The target is a bacterial 6,7-dimethyl-8-ribityllumazine synthase.

Target sequence: MKTYEGKLIGKGKRVAIIVARFNQLISKHLVEGAIDCLTRHMVDEDAIEIYKVPGVLEIPQILKLVLDKGEVDGMICLGAVIRGDTPHFEFIAATVFRSIQSIAINYKIPVTTGIITADSEDQALSRAGLKAGNKGYDAALYLLEMMGLVENI

Starting minibinder sequence: SDDDDDDEKKLFKKLAYHVIQIMGIVHTFFEPEEMRKYLEELREIIKSGDLKELKKFMERFLKELKKKAPFLNDFIKFVKEQAKDIEKNN

Structure prediction before any mutation:
């Protein structure tokens, strides 16, 4: 019973993915994981939109633009923030999460993130499908679950 | 025949959506099994419509988030203030 409900959650849904390309290899794996999850749960490939931005700090403004169009049922924000790449690692990550929440609370469209915060590139890669699962896949899975929860409110 | 029940139902829906949205943003800081258990618990709270249980759930979740990601303390303060604004505007 529950398995069939999960498989049907994505049918007829439109999803937009916003991906930061700063860490291109990591971001590619995150997008692949998110698409894999969505299609396994019956989201049509042509119902998936992909928006590429240079870095995670550019995600919030594109998120707002897409949400304002009101044409998707869910949003996924993907990227990586790695301690060695920036001297303000924790500030950037916290700023991005706060900005996403401050935007998303104003809409009835669920938003999830698969934004990896990591101490090293190797740690980030392991979370992007190499050793410890794929956080892009997880973000898509939780988006589908949250769509179902919102429908029952 | 209590009309105040409609106001509590509206508050419940707004706060439940807020909790759902927080979880979707920060789930990467939790293990998948932890998040599955949190989602199952939240699903039952949504079915019951119990506002007190929803508030307790949110506090437990945010306390655990603070342990896992201390650098998110300002984010946690921000979402707690958002919850207070939701309660006051209803």

All structures and effects on binding described here come from computation, not from experiment.

The first design mutates the binder at two positions, K13E and P32N, and predicted binding is essentially unchanged. Residue 13 rests against target I153 with either charge, which suggests that charge matters little there. P32 only grazes target D138 and Y142, and asparagine is similarly peripheral, near K135 and D138. The starting design remains the running best.

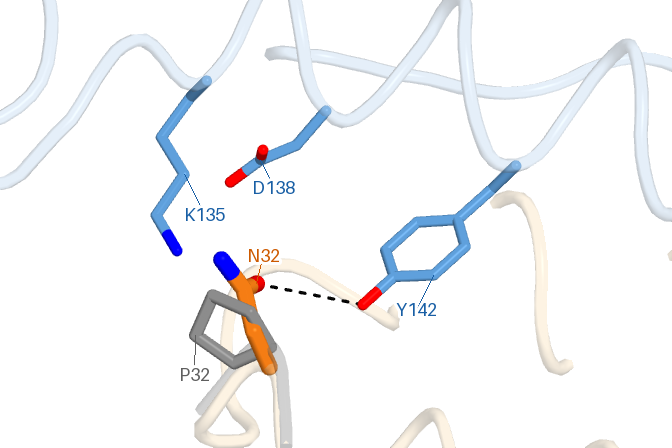
P32N near target K135, D138 and Y142, with the old side chain in gray, the new one in orange and target residues in blue. Here and below, any dashes link polar atoms that lie close in one sampled model; the text counts only contacts that most of the models share.

K13N with F78L also leaves predicted affinity about level. Asparagine keeps the contact with target I153. In the binder's fourth helix, F78 lies across target R98, Q101 and S102, and the smaller leucine retains the last two, so an aromatic ring appears dispensable here. Neither mutation is kept.

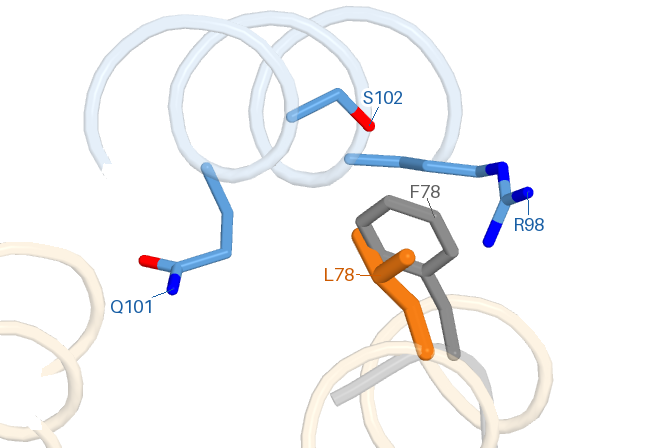
F78L beside target R98, Q101 and S102.

Combining P32R, R36M and F78L makes no appreciable difference to predicted binding. R32 forms a salt bridge with target D138, M36 brushes target L141 where arginine had no stable partner, and L78 this time reaches all of the phenylalanine's partners. The salt bridge may add little because water competes for charged groups at the edge of an interface. The running best stands.

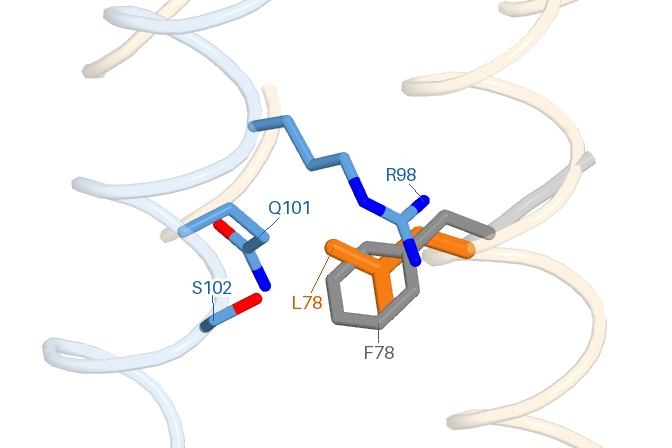
F78L with target R98, Q101 and S102.

With I20V and L72F, predicted affinity again holds steady. Binder I20, in the first helix, sits against the hydrophobic target residues M146, L149, V150 and I153, of which the shorter valine keeps M146 and L149. In a binder loop, F72 gives up the contact that leucine made with target A94. These losses seem tolerable, but neither mutation is carried forward.

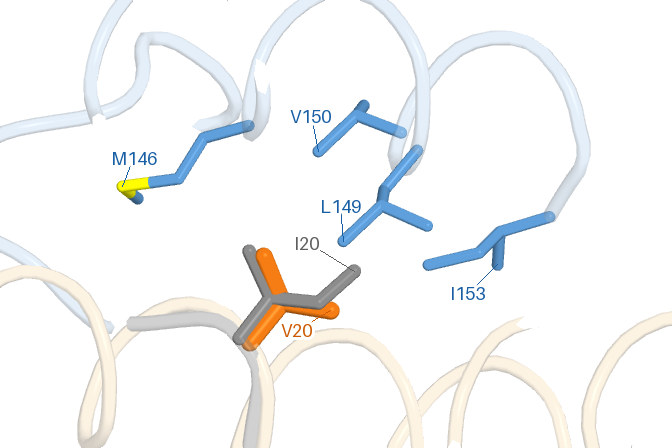
I20V against target M146, L149, V150 and I153.

The design carrying Q21S and H27S is a better predicted binder. In the first helix, Q21 lay against target A104 and V111 and hydrogen-bonded to the V111 backbone, whereas serine bonds to target Q101. S27 keeps the contact with target Y142 but loses those that histidine made with D138, A139 and the T113 backbone. Nearby, binder T28 gains a hydrogen bond to the backbone of target I115, and the backbone of binder F30 gains one to target K135. The smaller side chains may let this helix settle differently against the target's strands, although their contributions cannot be separated. This design becomes the running best.

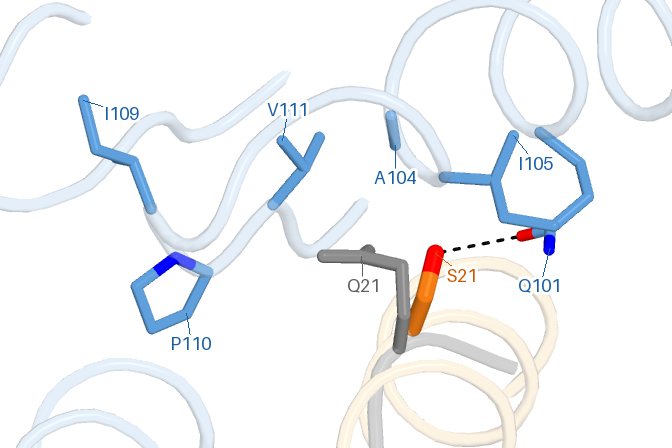
Q21S among target Q101, A104, I105, I109, P110 and V111.

Adding I20V and F75Y leaves predicted binding about where it was. Valine keeps target M146 and also touches V150. Y75 preserves the phenylalanine's contacts with target F97, R98 and Q101 and adds a hydrogen bond to Q101, which may only repay the cost of taking the hydroxyl out of water. Both mutations are dropped.

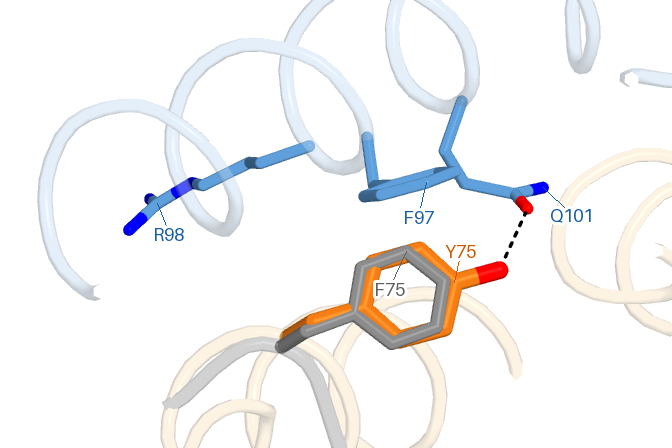
F75Y alongside target F97, R98 and Q101.

S21E with F75Y is likewise neutral for predicted affinity. Glutamate trades the serine's hydrogen bond to target Q101 for contact with A104, while Y75 again bonds to Q101. One bond may stand in for the other, or position 21 may simply accept a longer side chain. The running best does not change.

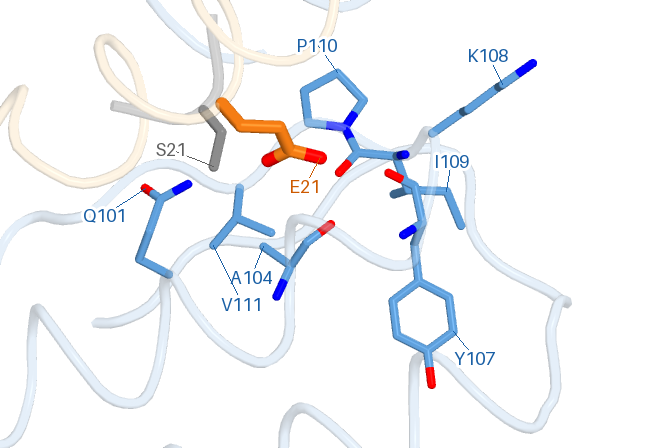
S21E near target Q101, A104 and Y107 through V111.

Predicted affinity falls sharply with I20Y, F29L and F71D. Y20 reaches target L149 as well as M146, but L29 only skims target F97, which the phenylalanine engaged. In the loop, F71 lay along target E90, A93 and A94, and aspartate keeps little of that contact while bringing a negative charge near E90. The loss of these aromatic contacts is a plausible cause, though the bulk of Y20 could contribute. The design is discarded.

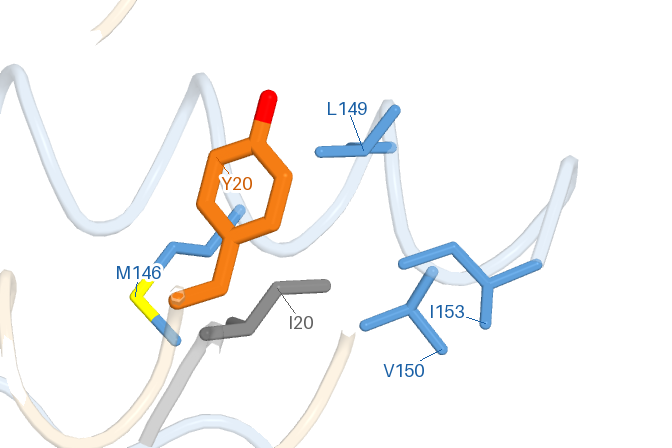
I20Y beside target M146, L149, V150 and I153.

S27V and T28E together reduce predicted binding. Valine touches target Y142 as serine did, but has no hydroxyl to offer. T28 lay against target G114 and hydrogen-bonded to the I115 backbone, and glutamate forfeits both, meeting I116 and K135 instead. A short hydroxyl side chain probably suits this strand backbone better than a long acidic one, although the valine may share the blame. The running best keeps S27 and T28.

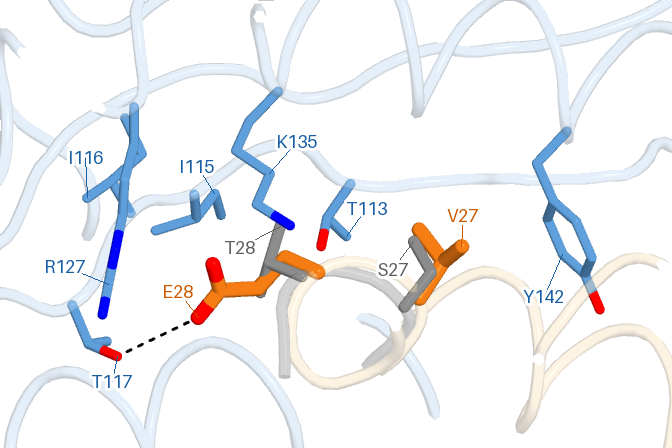
T28E and S27V with target T113, I115, I116, T117, R127, K135 and Y142.

The combination of I25F, F30Y and F71E gives a much poorer predicted binder. Binder I25 sits among target F97, I100, Q101 and T113, and phenylalanine extends to A104 and V111, possibly crowding the site. Y30 loses the backbone hydrogen bond to target K135, and binder T28 loses its bond to I115. E71 leaves target A93 and A94 for F89, E90 and a hydrogen bond to T117, again placing an acid beside an acid. No single mutation can be held responsible, and none is retained.

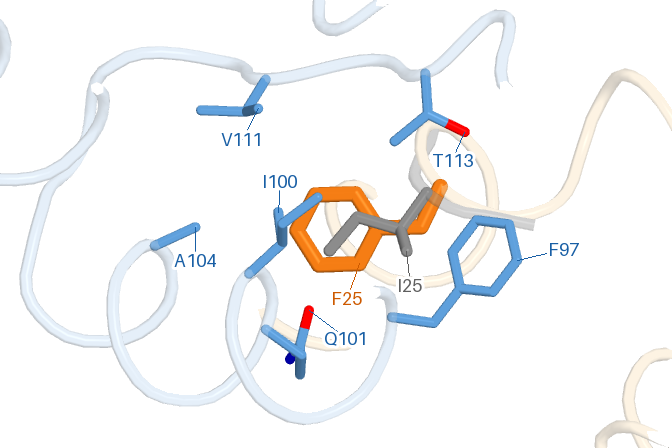
I25F among target F97, I100, Q101, A104, V111 and T113.

Predicted binding is effectively unchanged by I46V and F71L. In the second helix, V46 keeps target N152 and I153 but lets go of L149. L71 holds only target A93 of the phenylalanine's partners, suggesting that a smaller side chain can serve at this position if it is nonpolar. The running best stays in place.

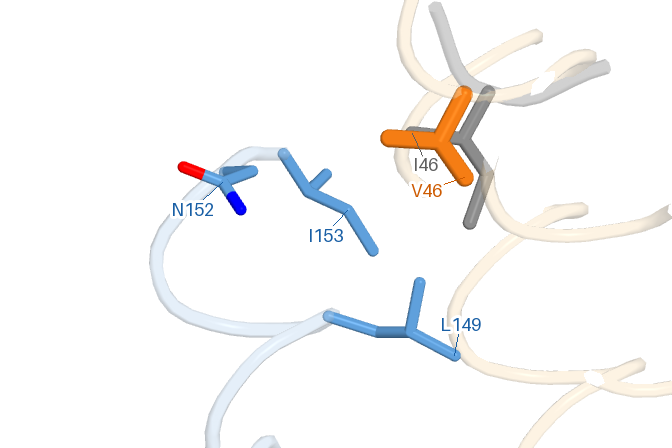
I46V next to target L149, N152 and I153.

Y17D, P32K and M35E cause a large drop in predicted affinity. Y17 spanned target K108, V150 and I153, whereas the short aspartate scarcely reaches I153. E35 still meets target Y142, but replaces a hydrophobic side chain with a charge close to the acidic D138 and E145. K32 makes only glancing contacts, and earlier designs tolerated changes there, so positions 17 and 35 are the likelier causes. All three mutations are set aside.

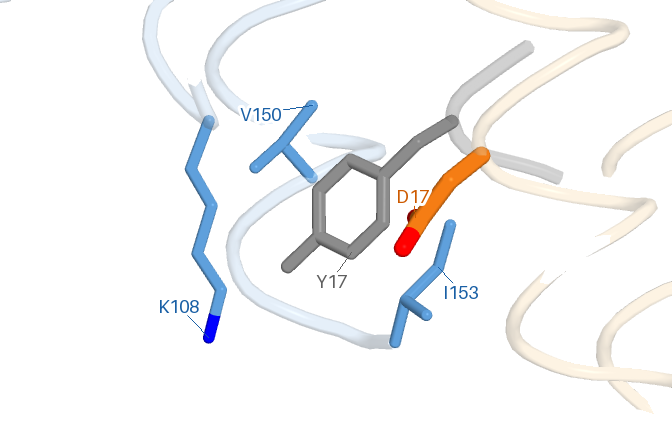
Y17D near target K108, V150 and I153.

Predicted binding is also greatly reduced with M23K, F71Y and I86K. K23 loses the methionine's faint contact with target M146, while K86 makes fuller contact with target I105 than isoleucine did. Y71 keeps target E90 and A93, exchanges A94 for F89 and hydrogen-bonds to T117. These contacts do not explain so large a fall. The two lysines may disturb the binder's own hydrophobic packing, or position 71 may disfavor a polar group. The running best is retained.

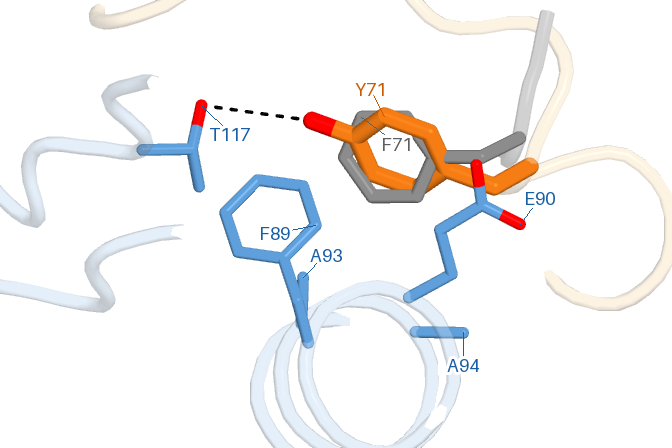
F71Y with target F89, E90, A93, A94 and T117.

With Y17F, I25T and R36M, predicted affinity rises. F17 keeps the tyrosine's contacts with target K108, V150 and I153, so the hydroxyl seems unnecessary. T25 remains against target F97, I100 and Q101, keeps its backbone bond to T113 and adds a hydrogen bond to Q101. M36 now lies on target L141, Y142 and E145, where arginine made no lasting contact, and binder S27 gains a bond to the target T113 backbone. The new polar and hydrophobic contacts could both help, though R36M appeared earlier in a design that brought no gain. All three mutations pass into the new running best.

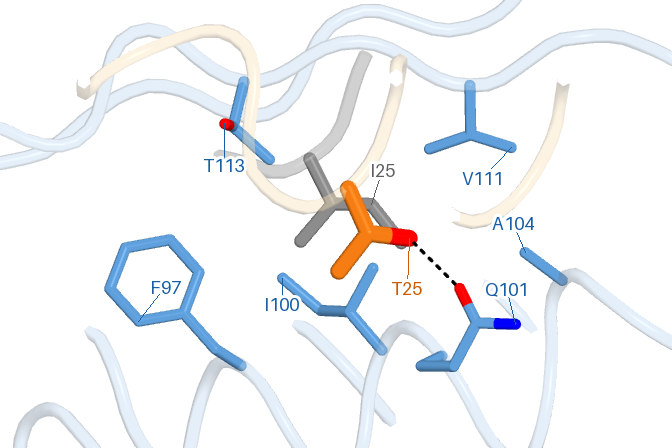
I25T among target F97, I100, Q101, A104, V111 and T113.

I20L and S21H produce no clear change in predicted binding. Leucine keeps target M146 but loses V150. Histidine gives up the hydrogen bond to target Q101, bonds instead to the backbone of A104, Y107 and I109, and touches A104 and I105. Position 21 thus appears able to use different polar partners to similar effect. Neither mutation is adopted.

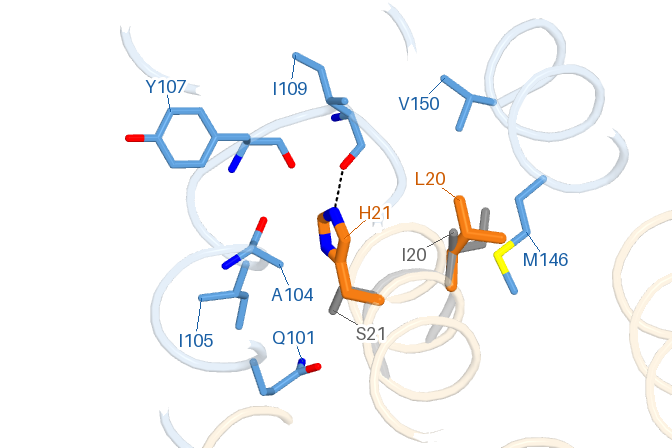
S21H and I20L with target Q101, A104, I105, Y107, I109, M146 and V150.

The best design overall carries Y17F, Q21S, I25T, H27S and R36M. It is a better predicted binder than the starting design, and its interface is modelled with confidence.

Final sequence: SDDDDDDEKKLFKKLAFHVISIMGTVSTFFEPEEMMKYLEELREIIKSGDLKELKKFMERFLKELKKKAPFLNDFIKFVKEQAKDIEKNN

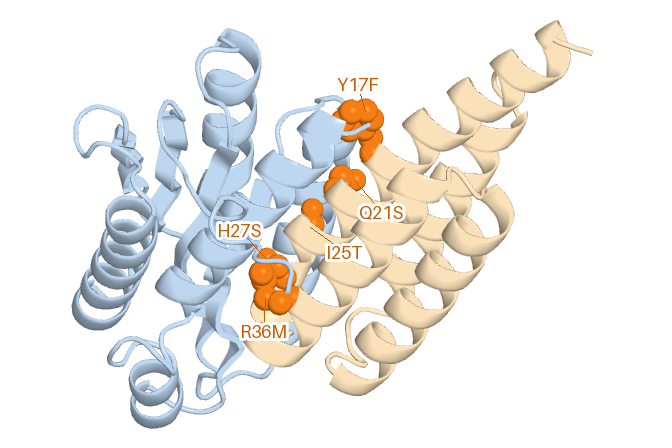
The final complex, with the target in pale blue, the binder in pale orange and the side chains that differ from the start as orange spheres.

Against this target, the predictions favor a first helix with small polar side chains at its center and hydrophobic ones on either side, although most evidence comes from combined mutations. Binder T25 and S21 hydrogen-bond to target Q101, while S27, T28 and the G24 backbone engage the strand from target T113 to I115. Position 21 also accepts glutamate or histidine. An aromatic ring at 17 and an aliphatic side chain at 20 cover the target surface around M146, V150 and I153, and binder F29 meets target F97.

From the second helix, the favored design places M35, M36, L39 and I46 along the target helix from L141 to I153, with R43 pairing with target E145. The target face from E90 to S102 takes phenylalanine or leucine at binder positions 71 and 78 and an aromatic ring at 75. Positions 13 and 32 appear permissive.

The predictions argue against polar or acidic side chains at 71, acids at 17, 28 and 35, and large rings at 20 and 25. They also counsel caution with lysine at 23 or 86, valine at 27, leucine at 29 and tyrosine at 30, each seen only in a design with reduced predicted binding. An added salt bridge or hydrogen bond does not reliably raise predicted affinity.